Review of a minibinder against ribosomal protein bS6

The starting design is a helical minibinder of 94 residues, with no reliably predicted placement on its target, small ribosomal subunit protein bS6 from the Microgenomates group. All structures and outcomes here are computed predictions, and none is a laboratory measurement.

Target sequence: MNKYELTVILPGKATAAKKKTSQEKLGKIIETLKGKVVKVDDWGEVELSHKIAKNSSGMFLHFNLELESQSTQTLNQKLKMEGDIIRYLIVRKELSASA

Starting design: NKPLEKKHVRAGMKLLRARAIGSEEEYADLLDDMAKFFTQLKTVKELDKVVDSGEKGYLLFLKARGLSEEDYIPADFIYLAMHFRKIYNEEFNN

Predicted complex (target, then binder):
Amino acid sequence: MNKYELTVILPGKATAAKKKTSQEKLGKIIETLKGKVVKVDDWGEVELSHKIAKNSSGMFLHFNLELESQSTQTLNQKLKMEGDIIRYLIVRKELSASA
Amino acid sequence: NKPLEKKHVRAGMKLLRARAIGSEEEYADLLDDMAKFFTQLKTVKELDKVVDSGEKGYLLFLKARGLSEEDYIPADFIYLAMHFRKIYNEEFNN
């Protein structure tokens, strides 16, 4: 398993219940891929341009993940299909160096 | 108050681009503009102020690069800047 970071931006006017549901949904996607959510952080709300995203604000969630490297393509595909994700970015924390 | 070295900014941006999965082509122009902006900063403290300021940091970026809100959205700048700072600190500022 390799370590990844996932940052997502969700619609910013979400209630606490909606925020929790969104976190649980993303966590379930990771578990379906046999990954592990190590930590979830709420990075707060950010104003969005109305010209590009129809939402006036977004809510940042940051995940520390452990995944098999071959699962990242599937994760990317699943995140693209999520209608309530405004933006996301998957970042590998370290490239494995050959021993 | 550690200096922000231009060679490390460029290396950190290259690492961010190499580590990003699924979206690096979408962000290529933004990352290039961000690299040019961050190389104008002199210290790690100045980088921290830009990143921690959220939308204000985004507006400073636009002004410094001669860009408008039509070119990029605040959310893209902010989360890429957070990832850049994390990579920069891990690789060059331990």

Each variant is made from, and compared with, the template: the best design so far, initially the starting design. Mutations always refer to the binder.

1. P74H + A75D scores below the template. The pair puts larger, polar side chains at neighbouring positions in helix 5. Neither design has a dependable pose, so contacts cannot explain the drop, and the effects of the two mutations cannot be separated.

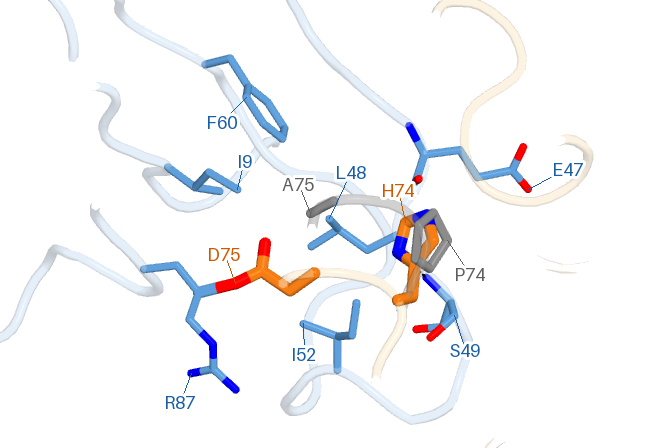
P74H + A75D with target residues including I9, L48, F60 and R87; old side chains are gray, new ones orange and target residues blue. Here and below, any dashes link polar atoms that lie close in one sampled model; some don't hold up in repeat predictions, and the text doesn't count them.

2. E90D ranks about level with the template. It shortens an acidic side chain in helix 5 while keeping its charge, and the binder's placement stays uncertain.

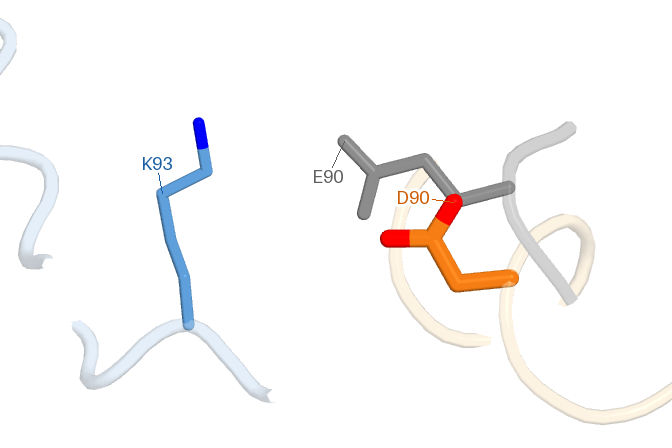
E90D with target K93.

3. I21V leaves the ranking essentially unchanged. In this variant's model, the loop valine rests against target Y4 and I90, and its backbone hydrogen-bonds to that of I90. These contacts suggest a docking site but bring no overall gain, so the mutation is not kept.

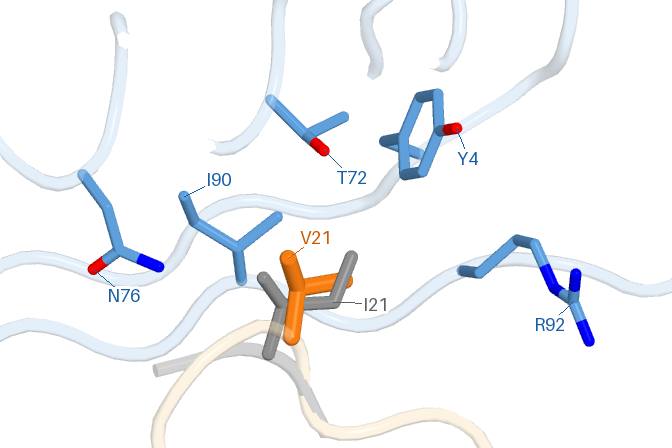
I21V with target Y4, T72, N76, I90 and R92.

4. R19K ranks lower than the template. Lysine keeps the positive charge in helix 1 but offers fewer hydrogen-bond donors than arginine. Without a settled pose for either design, it is unclear whether that matters.

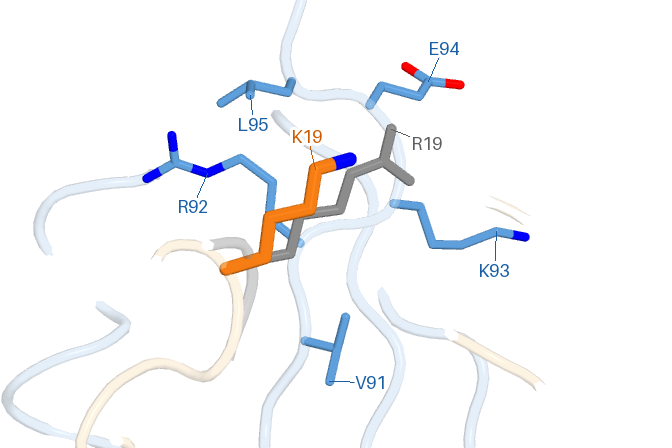
R19K with target V91, R92, K93 and E94.

5. With Y79D, the design scores below the template. A large aromatic residue in helix 5 becomes a short acid, which would be costly to bury. That explanation is tentative, because the binder's position is unresolved both before and after.

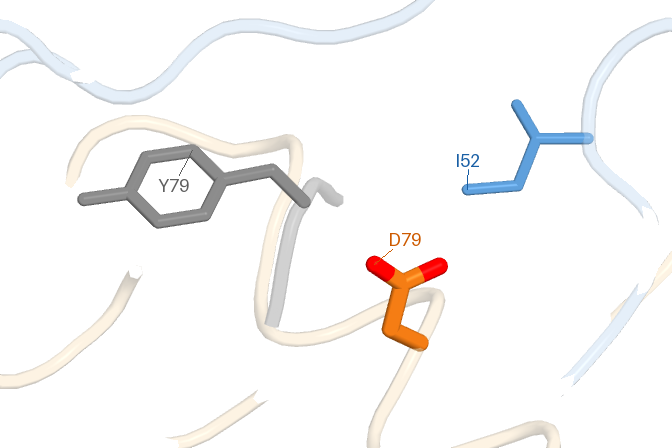
Y79D with target I52, the old binder laid onto the new pose.

6. M82R scores about the same as the template. Exchanging a flexible hydrophobic side chain in helix 5 for a positively charged one still gives no reliable docking.

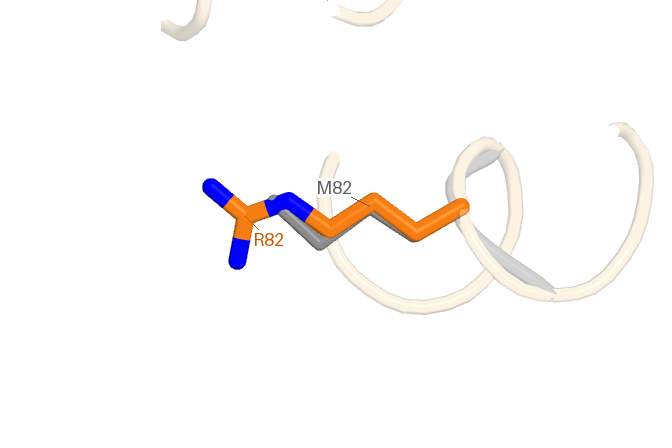
M82R, with the old binder laid onto the new pose and no target residue near enough to draw.

7. L16F makes no appreciable difference to the rank. This helix 1 position stays hydrophobic and gains an aromatic ring, but there are no trustworthy contacts to compare.

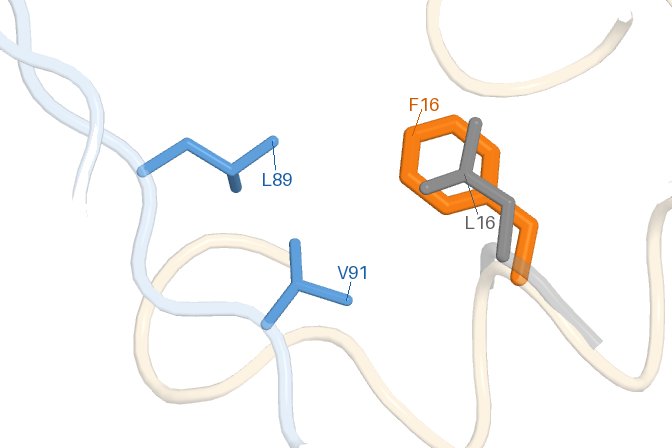
L16F with target L89 and V91.

8. I21Q ranks alongside the template. The glutamine lies against target I90 and makes the same backbone hydrogen bond to it that valine does. A bond between backbones needs no particular side chain, which may be why isoleucine, valine and glutamine fare alike.

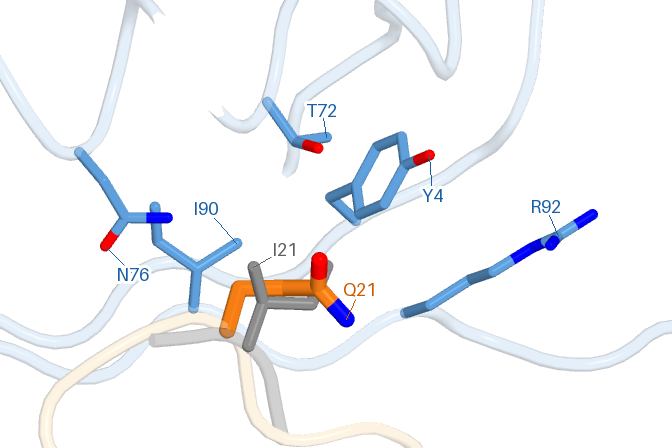
I21Q with target Y4, T72, N76, I90 and R92.

9. H83K scores below the template. It replaces a ring in helix 5 with a long, positively charged side chain. The pose remains undetermined, so no specific contact accounts for the loss, and the starting design is still the template.

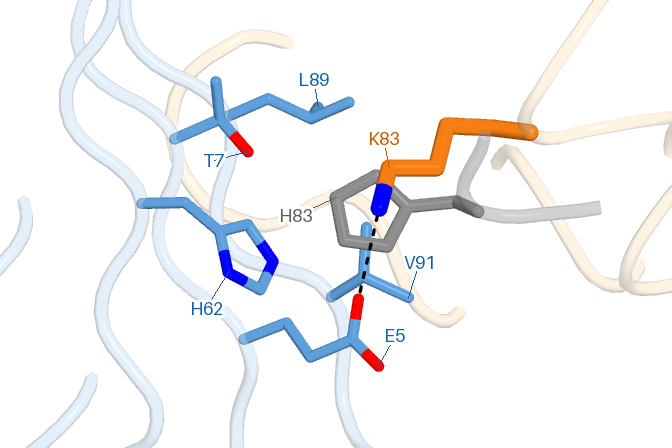
H83K with target E5, T7, H62, L89 and V91.

10. With Y79M, the modelled interface improves greatly. The binder now takes a defined pose, with its M79 against target strand residues T7, Y88 and L89. A flexible, nonpolar side chain probably fits this surface better than either the rigid tyrosine or the charged aspartate of variant 5. Y79M is carried forward.

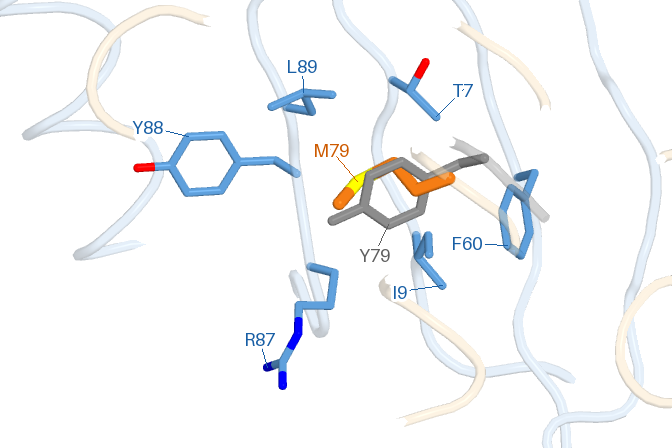
Y79M with target T7, I9, F60, R87, Y88 and L89.

11. I78E scores about level with the new template. In helix 5, the isoleucine only grazes target V46 and F60, whereas glutamate makes fuller contact with both. Binder K86 also gains a salt bridge to target E5. The cost of placing a charge beside hydrophobic residues may offset these gains, and isoleucine stays.

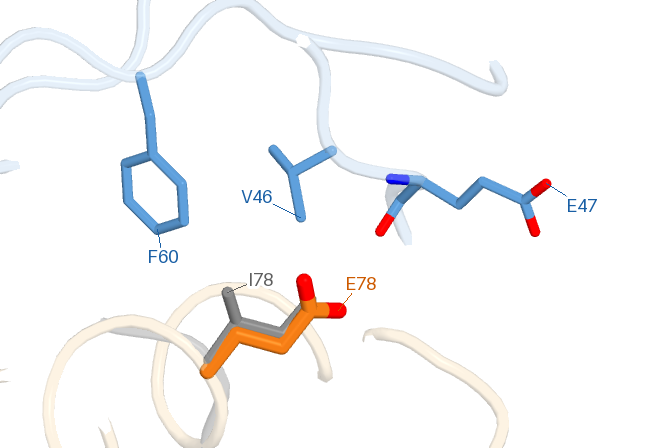
I78E with target V46, E47 and F60.

12. G54A + E90P ranks far lower, and the defined pose is lost. In the template, loop residue G54 has no steady contact with the target, while E90 forms a salt bridge to target K93 and sits near the like-charged target E5. Proline removes that bridge and may disturb helix 5, while alanine could strain a loop conformation that suits glycine. Either mutation, or both, could be responsible.

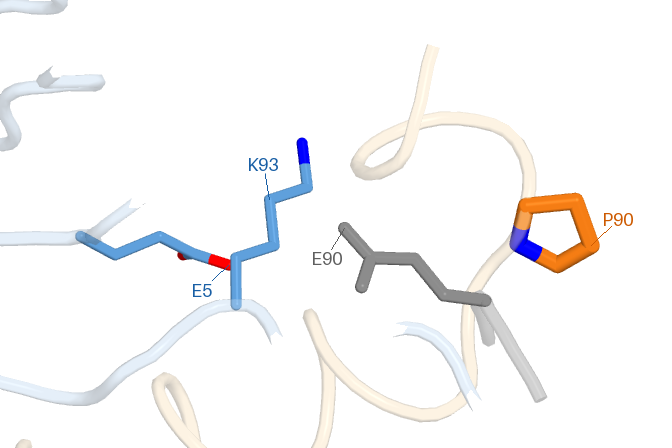
E90P with target E5 and K93.

13. With A75K + H83Y, the modelled interface deteriorates. In helix 5, A75 lightly brushes target I9 and L48, whereas lysine reaches target I86 and R87. Tyrosine at binder position 83 keeps the histidine's packing against target E5, L89 and V91, adds H62, and hydrogen-bonds to E5 instead of T7. Elsewhere, binder R19 replaces L16 against target V91, and binder E55 gains hydrogen bonds to the backbones of target E47 and H50. The added contacts do not explain the decline. Repulsion between the lysine and target R87, or crowding by the tyrosine, is plausible, but neither is isolated.

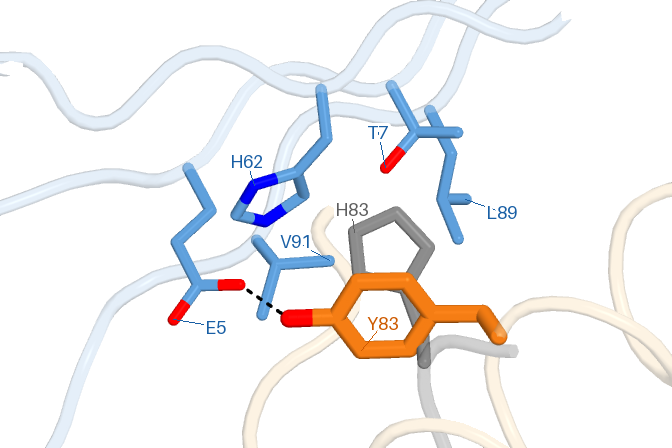
H83Y with target E5, T7, H62, L89 and V91.

14. M82Y holds roughly the template's rank. The methionine lies against target W43, and tyrosine keeps that contact while extending to target H62. This aromatic patch appears to accept a ring without favoring it, so methionine remains.

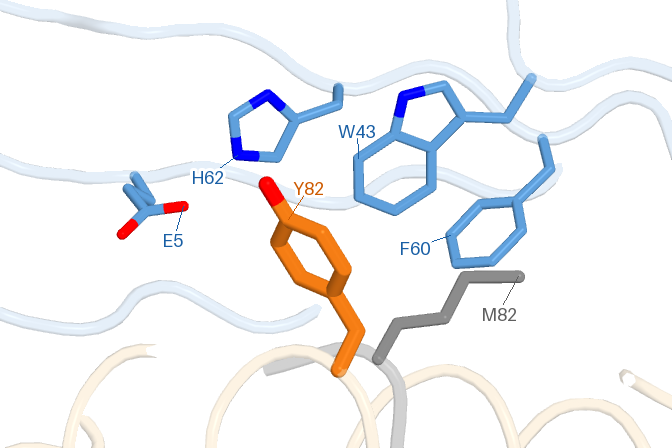
M82Y with target E5, W43, F60 and H62.

15. A20M scores above the template. The loop alanine scarcely reaches target L89 and I90, while the longer methionine settles against L89. Binder I21 also gains a backbone hydrogen bond to target N76, and binder I78 closes onto target V46. Better coverage of the hydrophobic leucine, together with closer seating elsewhere, probably explains the gain. A20M joins Y79M in the template.

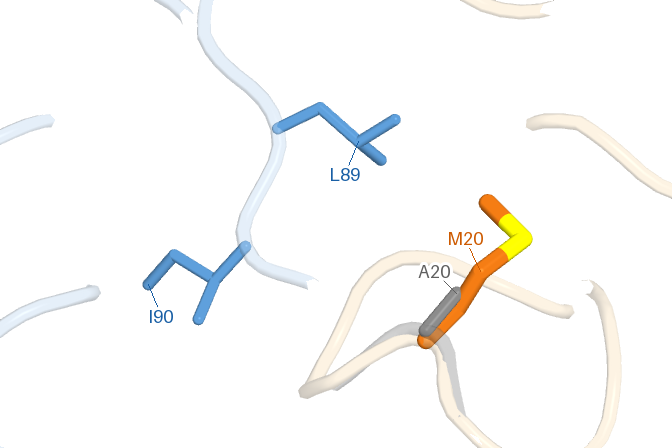
A20M with target L89 and I90.

16. I73D + H83V ranks far higher. Loop residue I73 has only marginal contact with target L48 and R87, whereas aspartate forms a salt bridge to R87. Valine at binder position 83 keeps contact with target L89 but gives up the histidine's packing against E5 and V91 and its hydrogen bond to T7. Binder R19 takes over from L16 at target V91, and binder Y27 leaves target L89. Binder E55 trades packing against target E47 for a backbone hydrogen bond to it, and meets target L48. Charge pairing and a compact nonpolar neighbour for target L89 could each help, though their shares are unknown. Both mutations are carried forward.

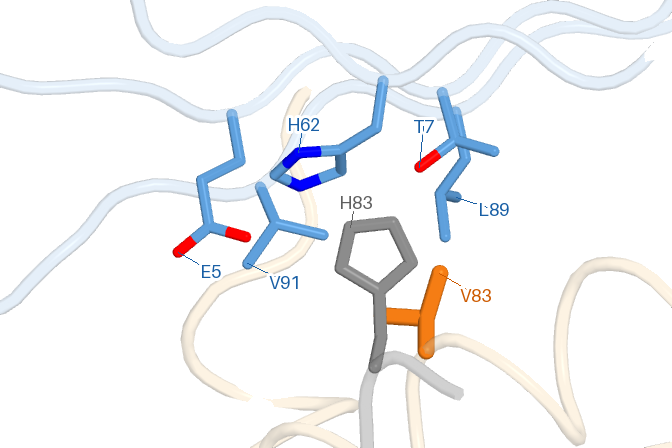
H83V with target E5, T7, H62, L89 and V91.

17. I78L + K86L scores on a par with the template. In helix 5, I78 contacts target V46, L48 and F60, of which leucine keeps only F60. Replacing binder K86 preserves packing against target W43 and H62, but removes both a salt bridge to target E5 and a like-charge approach to target K93. Binder E55 regains packing against target E47. The gains and losses may cancel, and neither mutation is kept.

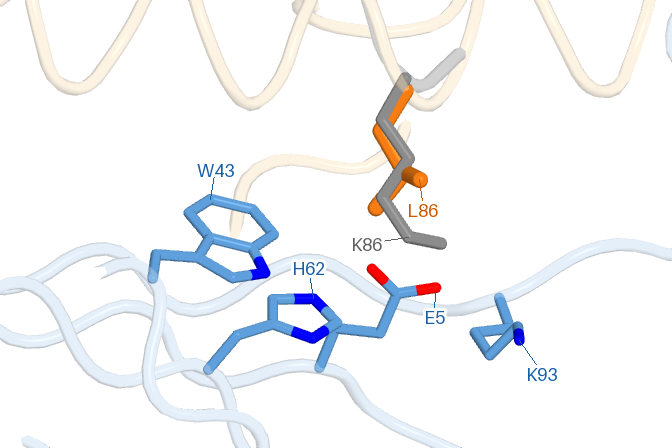
K86L with target E5, W43, H62 and K93.

18. With V83M, the ranking stays about where it is. Methionine retains the valine's contact with target L89 and adds target W43, while binder I21 and M79 pick up target T72 and T7, respectively. The position seems to accept either nonpolar side chain, with no clear reward for the extra reach. Valine stays.

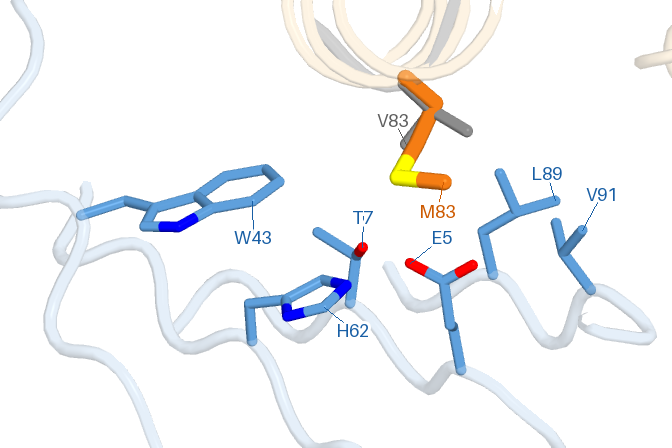
V83M with target E5, T7, W43, H62, L89 and V91.

19. E55D + P74A ranks about even with the template. In helix 4, aspartate preserves the glutamate's hydrogen bonds to target E47 and H50 and its packing along L48, S49 and H50. It also lies against E47 without the former close approach of like charges. Alanine has less contact with target L48 than the proline does. Binder Y27 and L59 gain contacts with target L89 and H50, respectively, while binder R19 loses target V91. These exchanges appear to balance, and the template is unchanged.

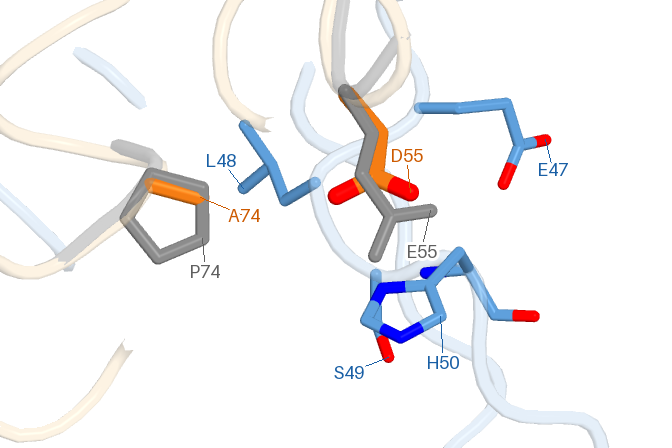
E55D + P74A with target E47, L48, S49 and H50.

The best design overall is variant 16, which carries A20M + I73D + Y79M + H83V. It ranks far higher than the starting design, and its interface is predicted with confidence.

Final design: NKPLEKKHVRAGMKLLRARMIGSEEEYADLLDDMAKFFTQLKTVKELDKVVDSGEKGYLLFLKARGLSEEDYDPADFIMLAMVFRKIYNEEFNN

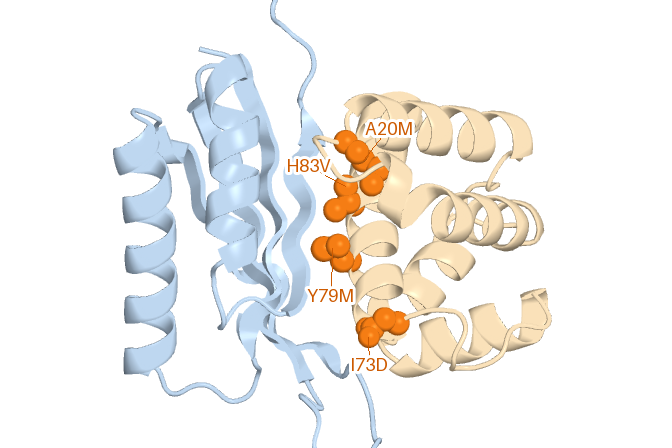
The final complex, with the target pale blue, the binder pale orange and the side chains that differ from the start as orange spheres.

The predictions favor a binder that lays a nonpolar helix face across the target's strands. The clearest preference is for methionine at binder position 79, against target I9, R87, Y88 and L89. Target L89 is also covered by binder M20, L80 and V83. Methionine does better than alanine at position 20, and valine or methionine serves at 83. Binder P74, A75, I78 and M82 extend the contact across target W43, V46, L48 and F60, with some latitude in side chain at 78 and 82.

Around this core, the favored model pairs opposite charges: binder D73 and D76 with target R87, binder E69 with target K51, and binder R19 with target E94. The bridge from binder K86 to target E5 appears dispensable. Backbone hydrogen bonds join binder R19, I21 and E55 to target R92, I90 and E47, respectively, and at positions 21 and 55 backbone placement seems to matter more than the exact side chain.

The predictions argue against tyrosine or aspartate at binder position 79 and, on evidence from designs without a settled pose, against lysine at 19 or 83. They also disfavor P74H + A75D, A75K + H83Y and especially G54A + E90P. Because those were tested as pairs, the cautious reading is to keep position 75 small and uncharged, position 83 nonpolar and non-aromatic, glycine at 54, and proline out of position 90.